# Mutating a nanobody against a copper-transporting ATPase

The nanobody covered a patch where a helix of the target lies beside a β-strand. The helix offered small alanines and an arginine, while the strand presented two glutamates and backbone groups available for hydrogen bonding. The target was a copper-transporting ATPase, possibly just one domain of it.

Target sequence: MSERTLQVNGMTCEGCEASVSRILAAINGVEEVRASAPAGTVTVELSEDVPDEMLRAAVEGAGFSVAGD

Starting nanobody: QVQLVESGGGLVQAGGSLRLSCAASGRTEHIFAMGWFRQAPGKEREFVAAIDSIRGSTYYADSVKGRFTISRDNAKNTVYLQMNSLKPEDTAVYYCAASTHYSRRLYLEERYDYWGQGTQVTVSS

This is the structural model for those sequences.
Amino acid sequence: MSERTLQVNGMTCEGCEASVSRILAAINGVEEVRASAPAGTVTVELSEDVPDEMLRAAVEGAGFSVAGD
Amino acid sequence: QVQLVESGGGLVQAGGSLRLSCAASGRTEHIFAMGWFRQAPGKEREFVAAIDSIRGSTYYADSVKGRFTISRDNAKNTVYLQMNSLKPEDTAVYYCAASTHYSRRLYLEERYDYWGQGTQVTVSS
Repeated sequence: MSERTLQVNGMTCEGCEASVSRILAAINGVEEVRASAPAGTVTVELSEDVPDEMLRAAVEGAGFSVAGD
Repeated sequence: QVQLVESGGGLVQAGGSLRLSCAASGRTEHIFAMGWFRQAPGKEREFVAAIDSIRGSTYYADSVKGRFTISRDNAKNTVYLQMNSLKPEDTAVYYCAASTHYSRRLYLEERYDYWGQGTQVTVSS
């Protein structure tokens, strides 16, 4: 299993951690999601090779931005 | 902080039924799953059942499938374990647990961040 951490902007609301966790959990291969609004991070544990672009698109689809680059 | 309070344990004859309840209070908006574990005297604590709050998926140990049902009352942040066809081997302290992150491996006790005090279930022959 591999681990990825995304830097996520815009998690300023109550329930933002739950929202981003729900959309990432729908992705095949995502086994665990840990979102921290204070840290501005989302960490996922993956059971297979999930493209970074798929993870970013999911976070952006939830209404947050991923610090690029 | 999340507090978990179990209730519903007791003494029951084999073949009988009990319903356990676990009420969550505190910062419950961060709970993504709740589950039940049990520990018989002299044995390791083992997984019984879990339910996640994202999809409502339920998980059961093989030893209880078909006899136990986990359910959740979203309005009360309460999880129930309906235990039917009880056997003496079900005698144990039953612990409620809660996870504050999403996981598909809810049978692993290290995935749970909060634990209740436990409630005794005793099944006599």

All structures and outcomes here were computed, and none was measured. Numbering runs sequentially along each chain, not by an antibody scheme. Each step mutated the best design so far, initially the starting nanobody, and was compared with it.

## Step 1: F32V/S103G/R111Y

In CDR1, F32 rested on the target's helix at A18 and S21. In CDR3, S103 hydrogen-bonded to target E32, and R111 formed a salt bridge with the same glutamate. Computed binding went down, and the variant could not be placed reliably. Removing both a hydroxyl and a positive charge beside that carboxylate may have contributed.

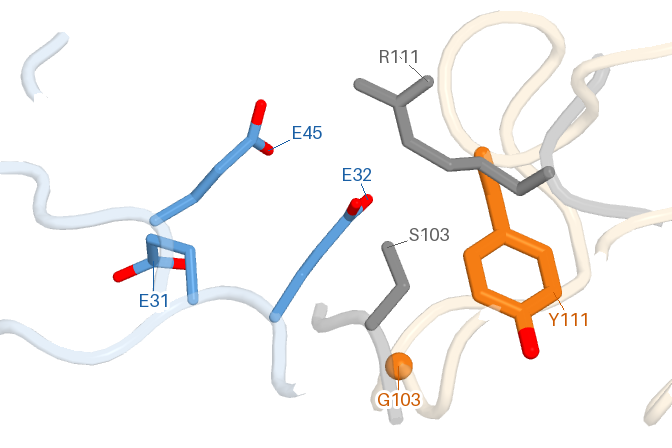
S103G and R111Y near target E31, E32 and E45, with old side chains gray, new ones orange and target residues blue. Only one of the repeated predictions is pictured each time, with dashes for its possible hydrogen bonds; the text counts only contacts that most of the models share.

## Step 2: F32S/Y102R/R111F

Besides F32 and R111, this step replaced Y102, which lay across target A25, E31, E32 and V33 and made a backbone hydrogen bond with V33. The variant came out behind in the prediction, with its position uncertain. Losing two interface rings and a salt bridge together left no single cause.

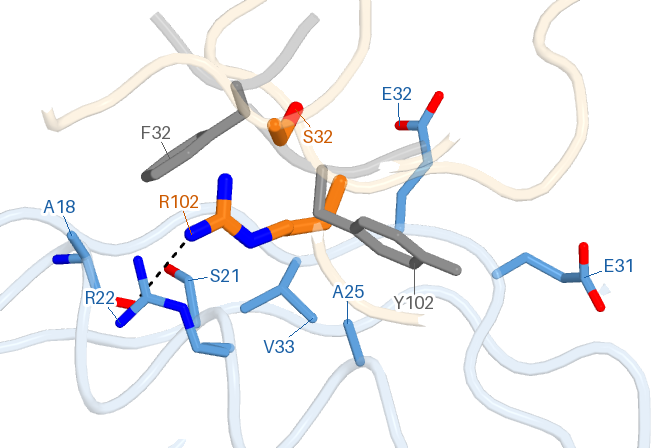
Y102R and F32S with target A18, S21, R22, A25 and E31 to V33.

## Step 3: F32M/Y102R

The same two rings, one on the target's helix and one reaching its strand, became flexible side chains. This was predicted to diminish binding, and no dependable complex emerged. R111 was intact this time, so the two replacements were enough to do harm.

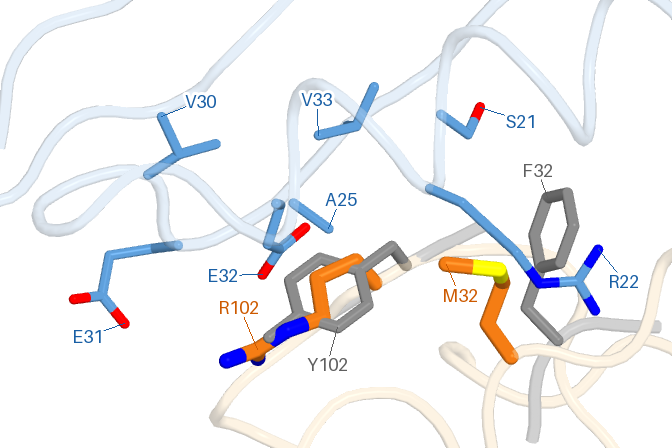
Y102R and F32M with target S21, R22, A25 and V30 to V33.

## Step 4: R55M/S103N/R104F

R55 in CDR2 leaned on target A26, and S103 bonded to target E32. R104 hydrogen-bonded to the target backbone at A25 and V30 and paired its own backbone with E31. Computed binding fell, leaving the docking unresolved. Phenylalanine cannot supply arginine's side-chain hydrogen bonds, which was one plausible cost.

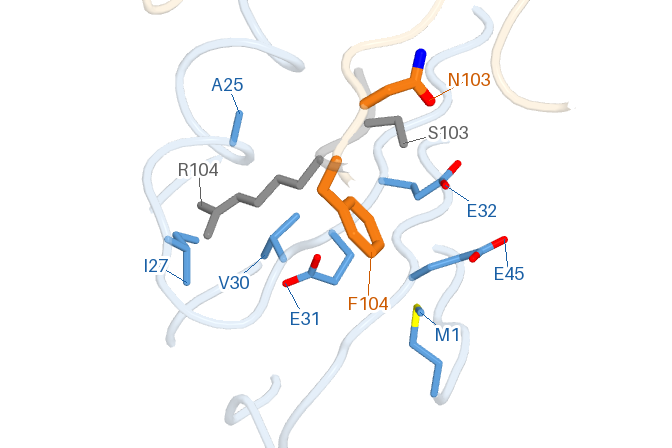
R104F and S103N laid onto the earlier design's pose, near target A25, V30, E31 and E32.

## Step 5: F32H/Y102A

F32, on target A18 and S21, and Y102, spanning helix and strand, were replaced again. Predicted binding was essentially unchanged, so the starting design stayed. H32 still touched target A18, while A102 met S21 and kept the backbone bond to V33. Binder R27 and H30 gained contacts with target E14, though S103 lost its bond to E32. The tyrosine ring was apparently dispensable here, perhaps because the backbone pairing survived and CDR1 compensated.

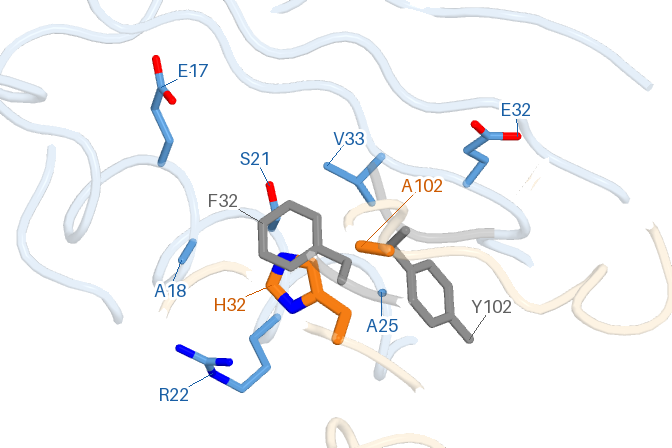
Y102A and F32H with target E17, A18, S21, R22, A25, E32 and V33.

## Step 6: R104P/R105N/R111Q

Three CDR3 arginines were replaced: R104 at the target's strand edge, R105, which touched target M1 and formed salt bridges with E32 and E45, and R111, also paired with E32. The prediction put this variant behind and gave it no trustworthy orientation. It had shed three positive charges facing an acidic surface, and proline lacks the backbone NH used in strand pairing.

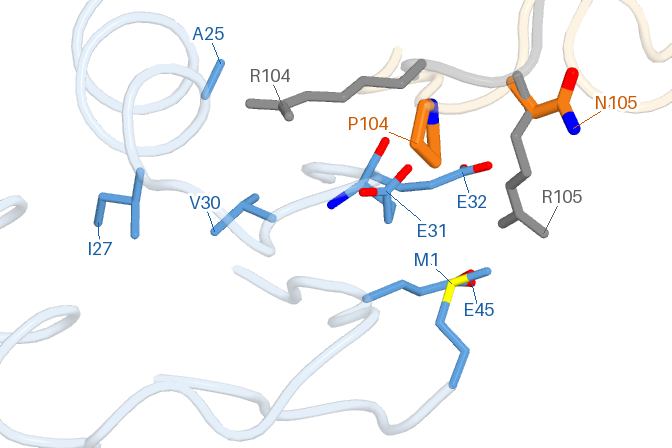
R104P and R105N laid onto the earlier design's pose, near target M1, E31, E32 and E45.

## Step 7: R55N/H101P/R105Y

R55 had contacted target A26, H101 had bonded to target E32 and touched R34, and R105 had bridged E32 and E45. Computed binding dropped, and the placement was unreliable. The lost salt bridges, or a proline constraining the loop next to the V33 pairing, could explain it.

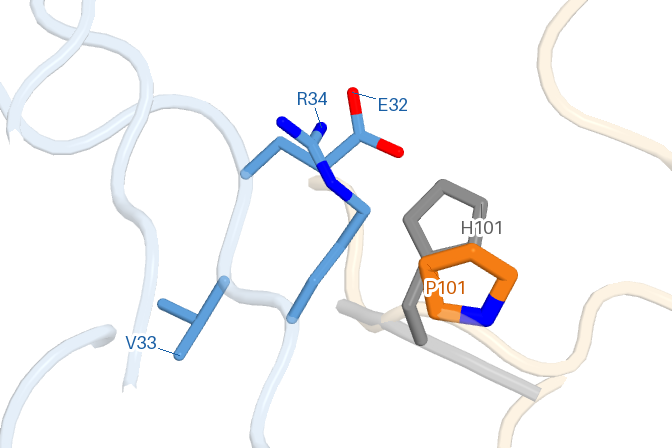
H101P beside target E32, V33 and R34.

## Step 8: I54L/Y102R/R111K

I54 in CDR2 sat against target R22, Y102 covered the helix–strand junction, and R111 paired with target E32. The combination was predicted to diminish binding, with no clear docking. Two mutations were conservative, so suspicion fell on Y102R, present in all three variants that lost with position 102 changed. Arginine may fit poorly so near target R22.

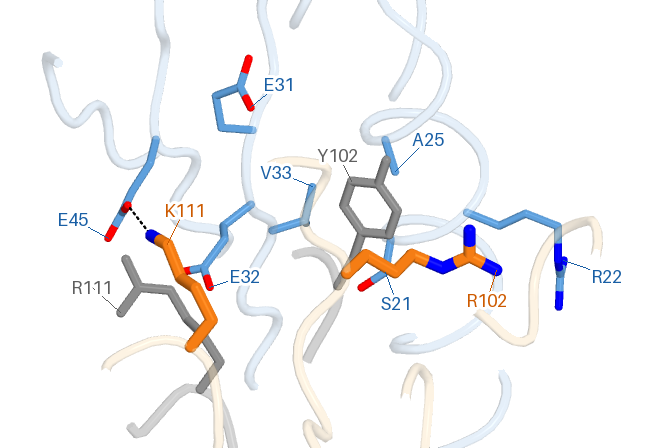
Y102R and R111K with target S21, R22, A25, E31 to V33 and E45.

## Step 9: E29D/I54V/R104T

E29 in CDR1 had no steady contact, I54 touched target R22, and R104 reached the target backbone at A25, V30 and E31. This variant came out ahead in the prediction and became the best design so far.

T104 kept the backbone pairing with target E31 and added hydrogen bonds to its backbone and side chain. V54 lay on target A25, and D29 made a backbone hydrogen bond with target R22. Elsewhere, binder R27 paired with target E14, F32 reached R22 and R55 bonded to the A25 backbone, while H101 lost its hold on E32 and R34. Threonine's short polar side chain plausibly suited the strand edge, although the three mutations shared the credit.

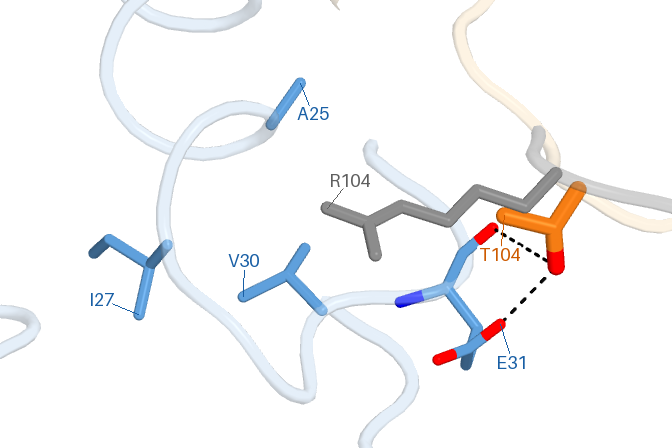
R104T with target A25, I27, V30 and E31.

## Step 10: D29L/R55K/H101E

D29 now had its backbone bond with target R22, R55 bonded to the target backbone at A25 and A26, and H101 only grazed target V33 and R34. Computed binding went down sharply, and the complex was poorly defined. A leucine may have disturbed CDR1 near the charged R22, but the contacts did not single out a cause.

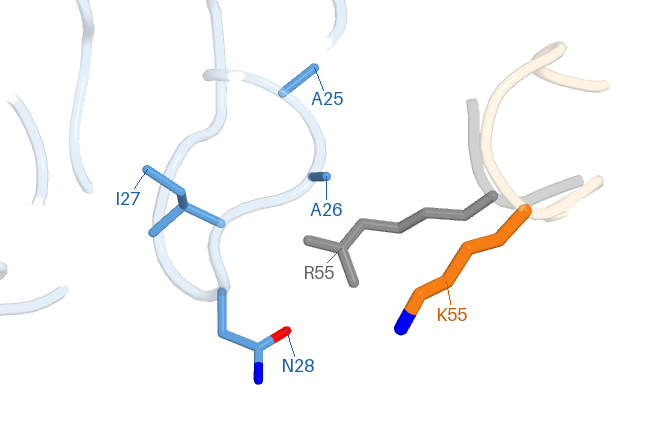
R55K laid onto the earlier design's pose, beside target A25 to N28.

## Step 11: S53G/R105P

S53 in CDR2 hydrogen-bonded to target R22, and R105 paired with target E32 and E45. The variant fell far behind in the prediction, without a credible binding position. Neither replacement could make the old side-chain bonds, and both may have changed the shape of their loops.

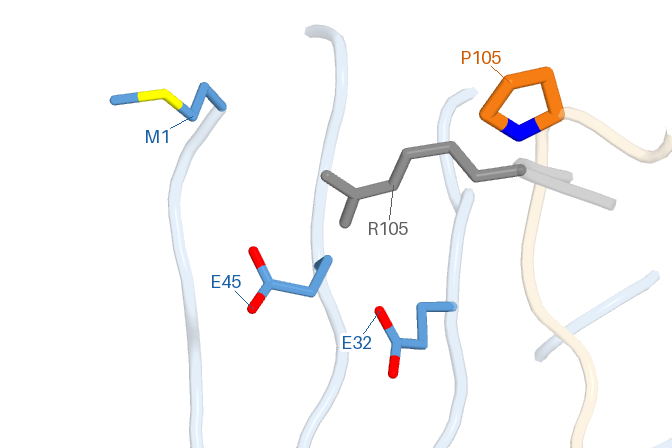
R105P with target M1, E32 and E45.

## Step 12: F32H/Y102F/S103N

F32 covered target A18, S21 and R22, Y102 lay from A25 to V33, and S103 bonded to E32. These modest-looking mutations were predicted to diminish binding greatly, and the docking became uncertain. F32H and loss of the tyrosine had been tolerated in step 5, which cast some suspicion on S103N, although the background differed.

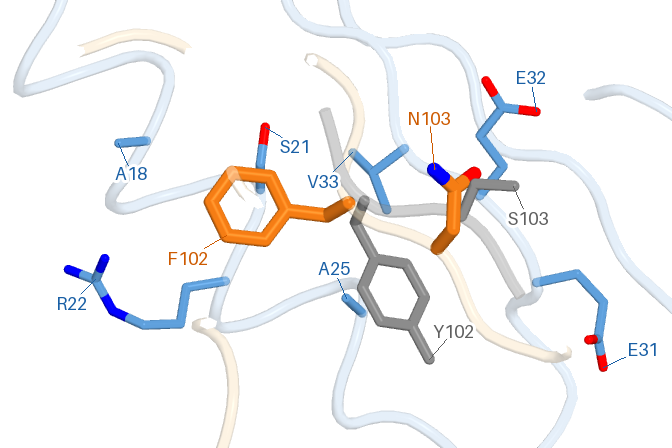
Y102F and S103N with target A18, S21, R22, A25 and E31 to V33.

## Step 13: R27K/F32T/T104V

R27 formed a salt bridge with target E14, F32 lay on the helix, and T104 bonded to target E31. Computed binding plunged, and no placement was convincing. Valine has threonine's shape without its hydroxyl, so lost bonding to E31 was a likely contributor, alongside the missing ring at position 32.

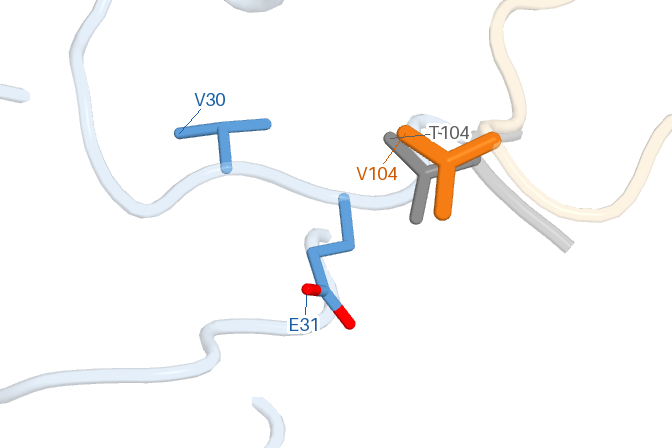
T104V beside target V30 and E31.

## Step 14: R55V/R111K

R55 touched target A26 and bonded to the backbone there and at A25. R111 paired with target E32 but also lay near the like-charged target R34. The pair was predicted to boost binding and was carried forward.

K111 kept the salt bridge without the close approach to R34, which may have eased repulsion. V55 merely brushed target A25. Binder V54 gained target R22 and H101 regained E32, while R27 lost E14 and F32 lost S21 and R22.

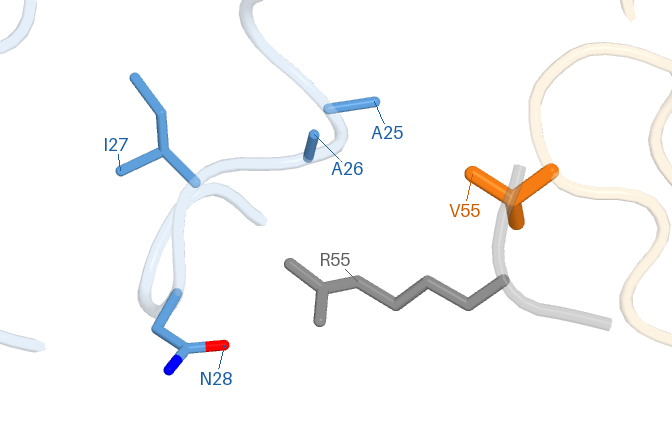
R55V beside target A25 to N28.

## Step 15: S53L/V55K/H101E

S53 and V55 made only glancing contact with target R22 and A25, respectively, while H101 bonded to target E32 and touched R34. Computed binding went up, making this the best design so far.

The nanobody shifted, and K55 hydrogen-bonded to the target backbone at A25 and V30, where carbonyls would suit a lysine. L53 had no steady contact, and E101 only skimmed target V33 and R34. Binder R27 and H30 engaged target E14, and D29 bonded to R22 as V54 left it. K55 and E101 had also appeared in step 10, so that loss probably reflected D29L or the different background.

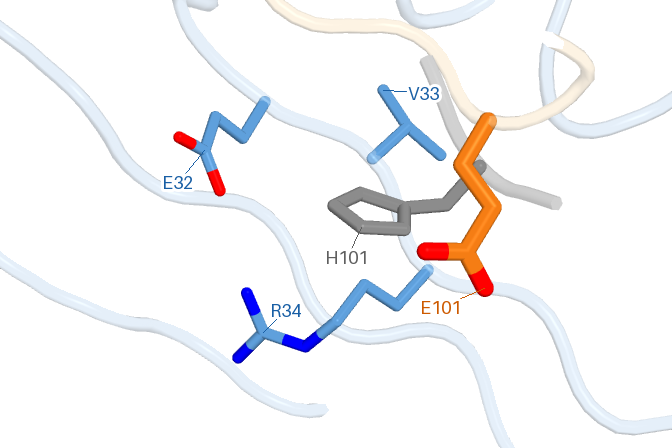
H101E beside target E32, V33 and R34.

## Step 16: K55Y/Y102H/T104M

K55 held the target backbone at A25 and V30, Y102 spanned helix and strand, and T104 bonded to target E31. The prediction placed this variant far behind and could not settle its orientation. Bulkier, less polar residues at 55 and 104 probably gave up the side-chain hydrogen bonds around the start of the strand.

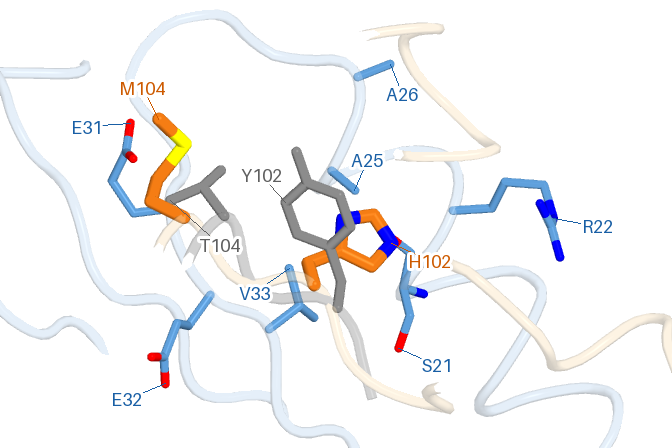
T104M and Y102H laid onto the earlier design's pose, near target A25, A26 and E31 to V33.

## Step 17: T104I/R105Q

T104 hydrogen-bonded to target E31, and R105 bridged target E32 and E45. Computed binding declined. I104 kept the backbone pairing and still touched E31 but lost the other hydrogen bonds. Q105 made no steady contact, and S103 lost its bond to target E32. Backbone pairing evidently could not make up for these missing polar contacts.

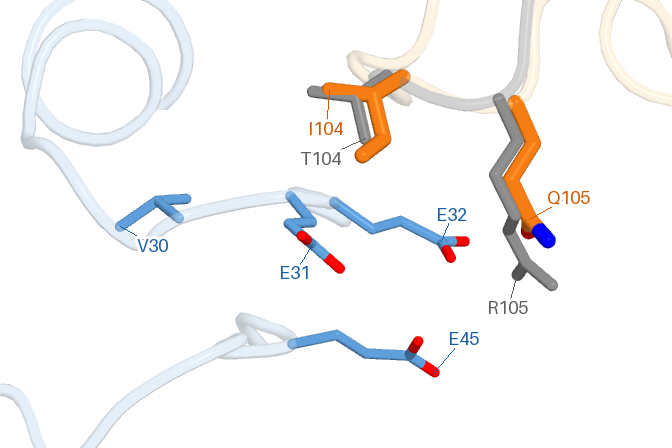
T104I and R105Q with target V30, E31, E32 and E45.

## Step 18: A33G/M34V/S99A

Binder A33 and M34 in CDR1 and S99 in CDR3 had no steady contact with the target. The variant came out ahead in the prediction and was kept. The new residues made no steady contact either, so the interface did not explain the gain; an effect on loop shape was possible.

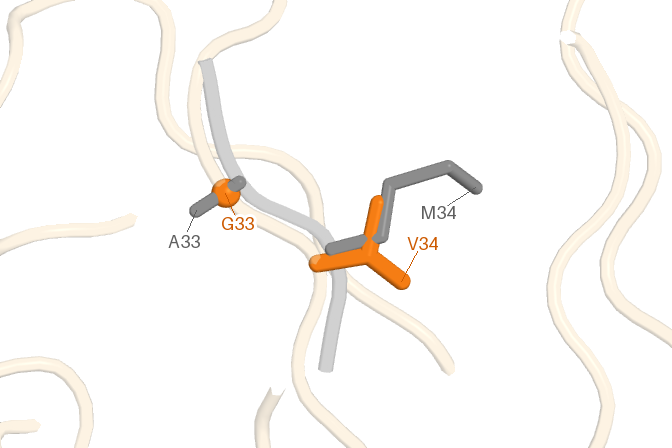
A33G and M34V, with no target residue close enough to be drawn.

## What the predictions favor on this target

The best design overall came from step 18 and combined the mutations of steps 9, 14, 15 and 18. It finished far ahead of the start in predicted binding, with a confidently modelled interface.

Final nanobody: QVQLVESGGGLVQAGGSLRLSCAASGRTDHIFGVGWFRQAPGKEREFVAAIDLVKGSTYYADSVKGRFTISRDNAKNTVYLQMNSLKPEDTAVYYCAAATEYSTRLYLEEKYDYWGQGTQVTVSS

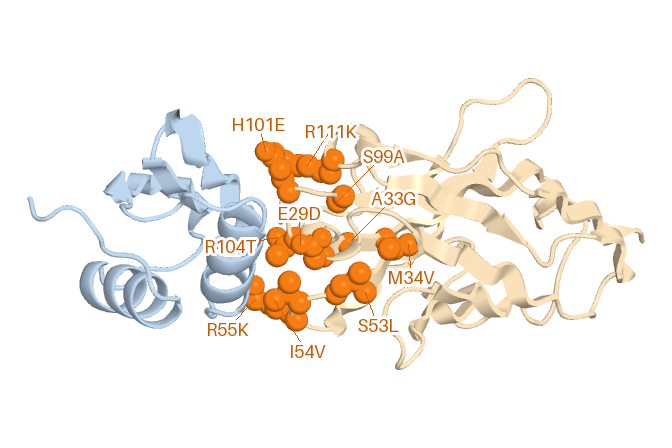
The final complex, with the target pale blue, the binder pale orange and side chains that differ from the start as orange spheres.

Along the target's strand, the predictions favored CDR3 backbone pairing from positions 102 and 104 to V33 and E31. The acidic side chains called for polar partners: threonine at 104 for E31, serine at 103 and lysine at 111 for E32, and arginine at 105 for E32 and E45. Tyrosine remained at 102, although alanine was tolerated once.

On the helix, they favored nonpolar cover, with binder F32 over target A18, S21 and R22 and binder V54 over A25 and A26. Binder K55 bonded to the target backbone at A25 and V30, while binder R27 and D29 engaged target E14 and R22.

The predictions argued against nonpolar residues at 104, loss of the positive charge at 105 or 111, arginine at 102, replacement of S103, nonaromatic residues at 32 and prolines in the contacting part of CDR3. Each was tried only alongside other mutations, so these cautions rest on recurring patterns.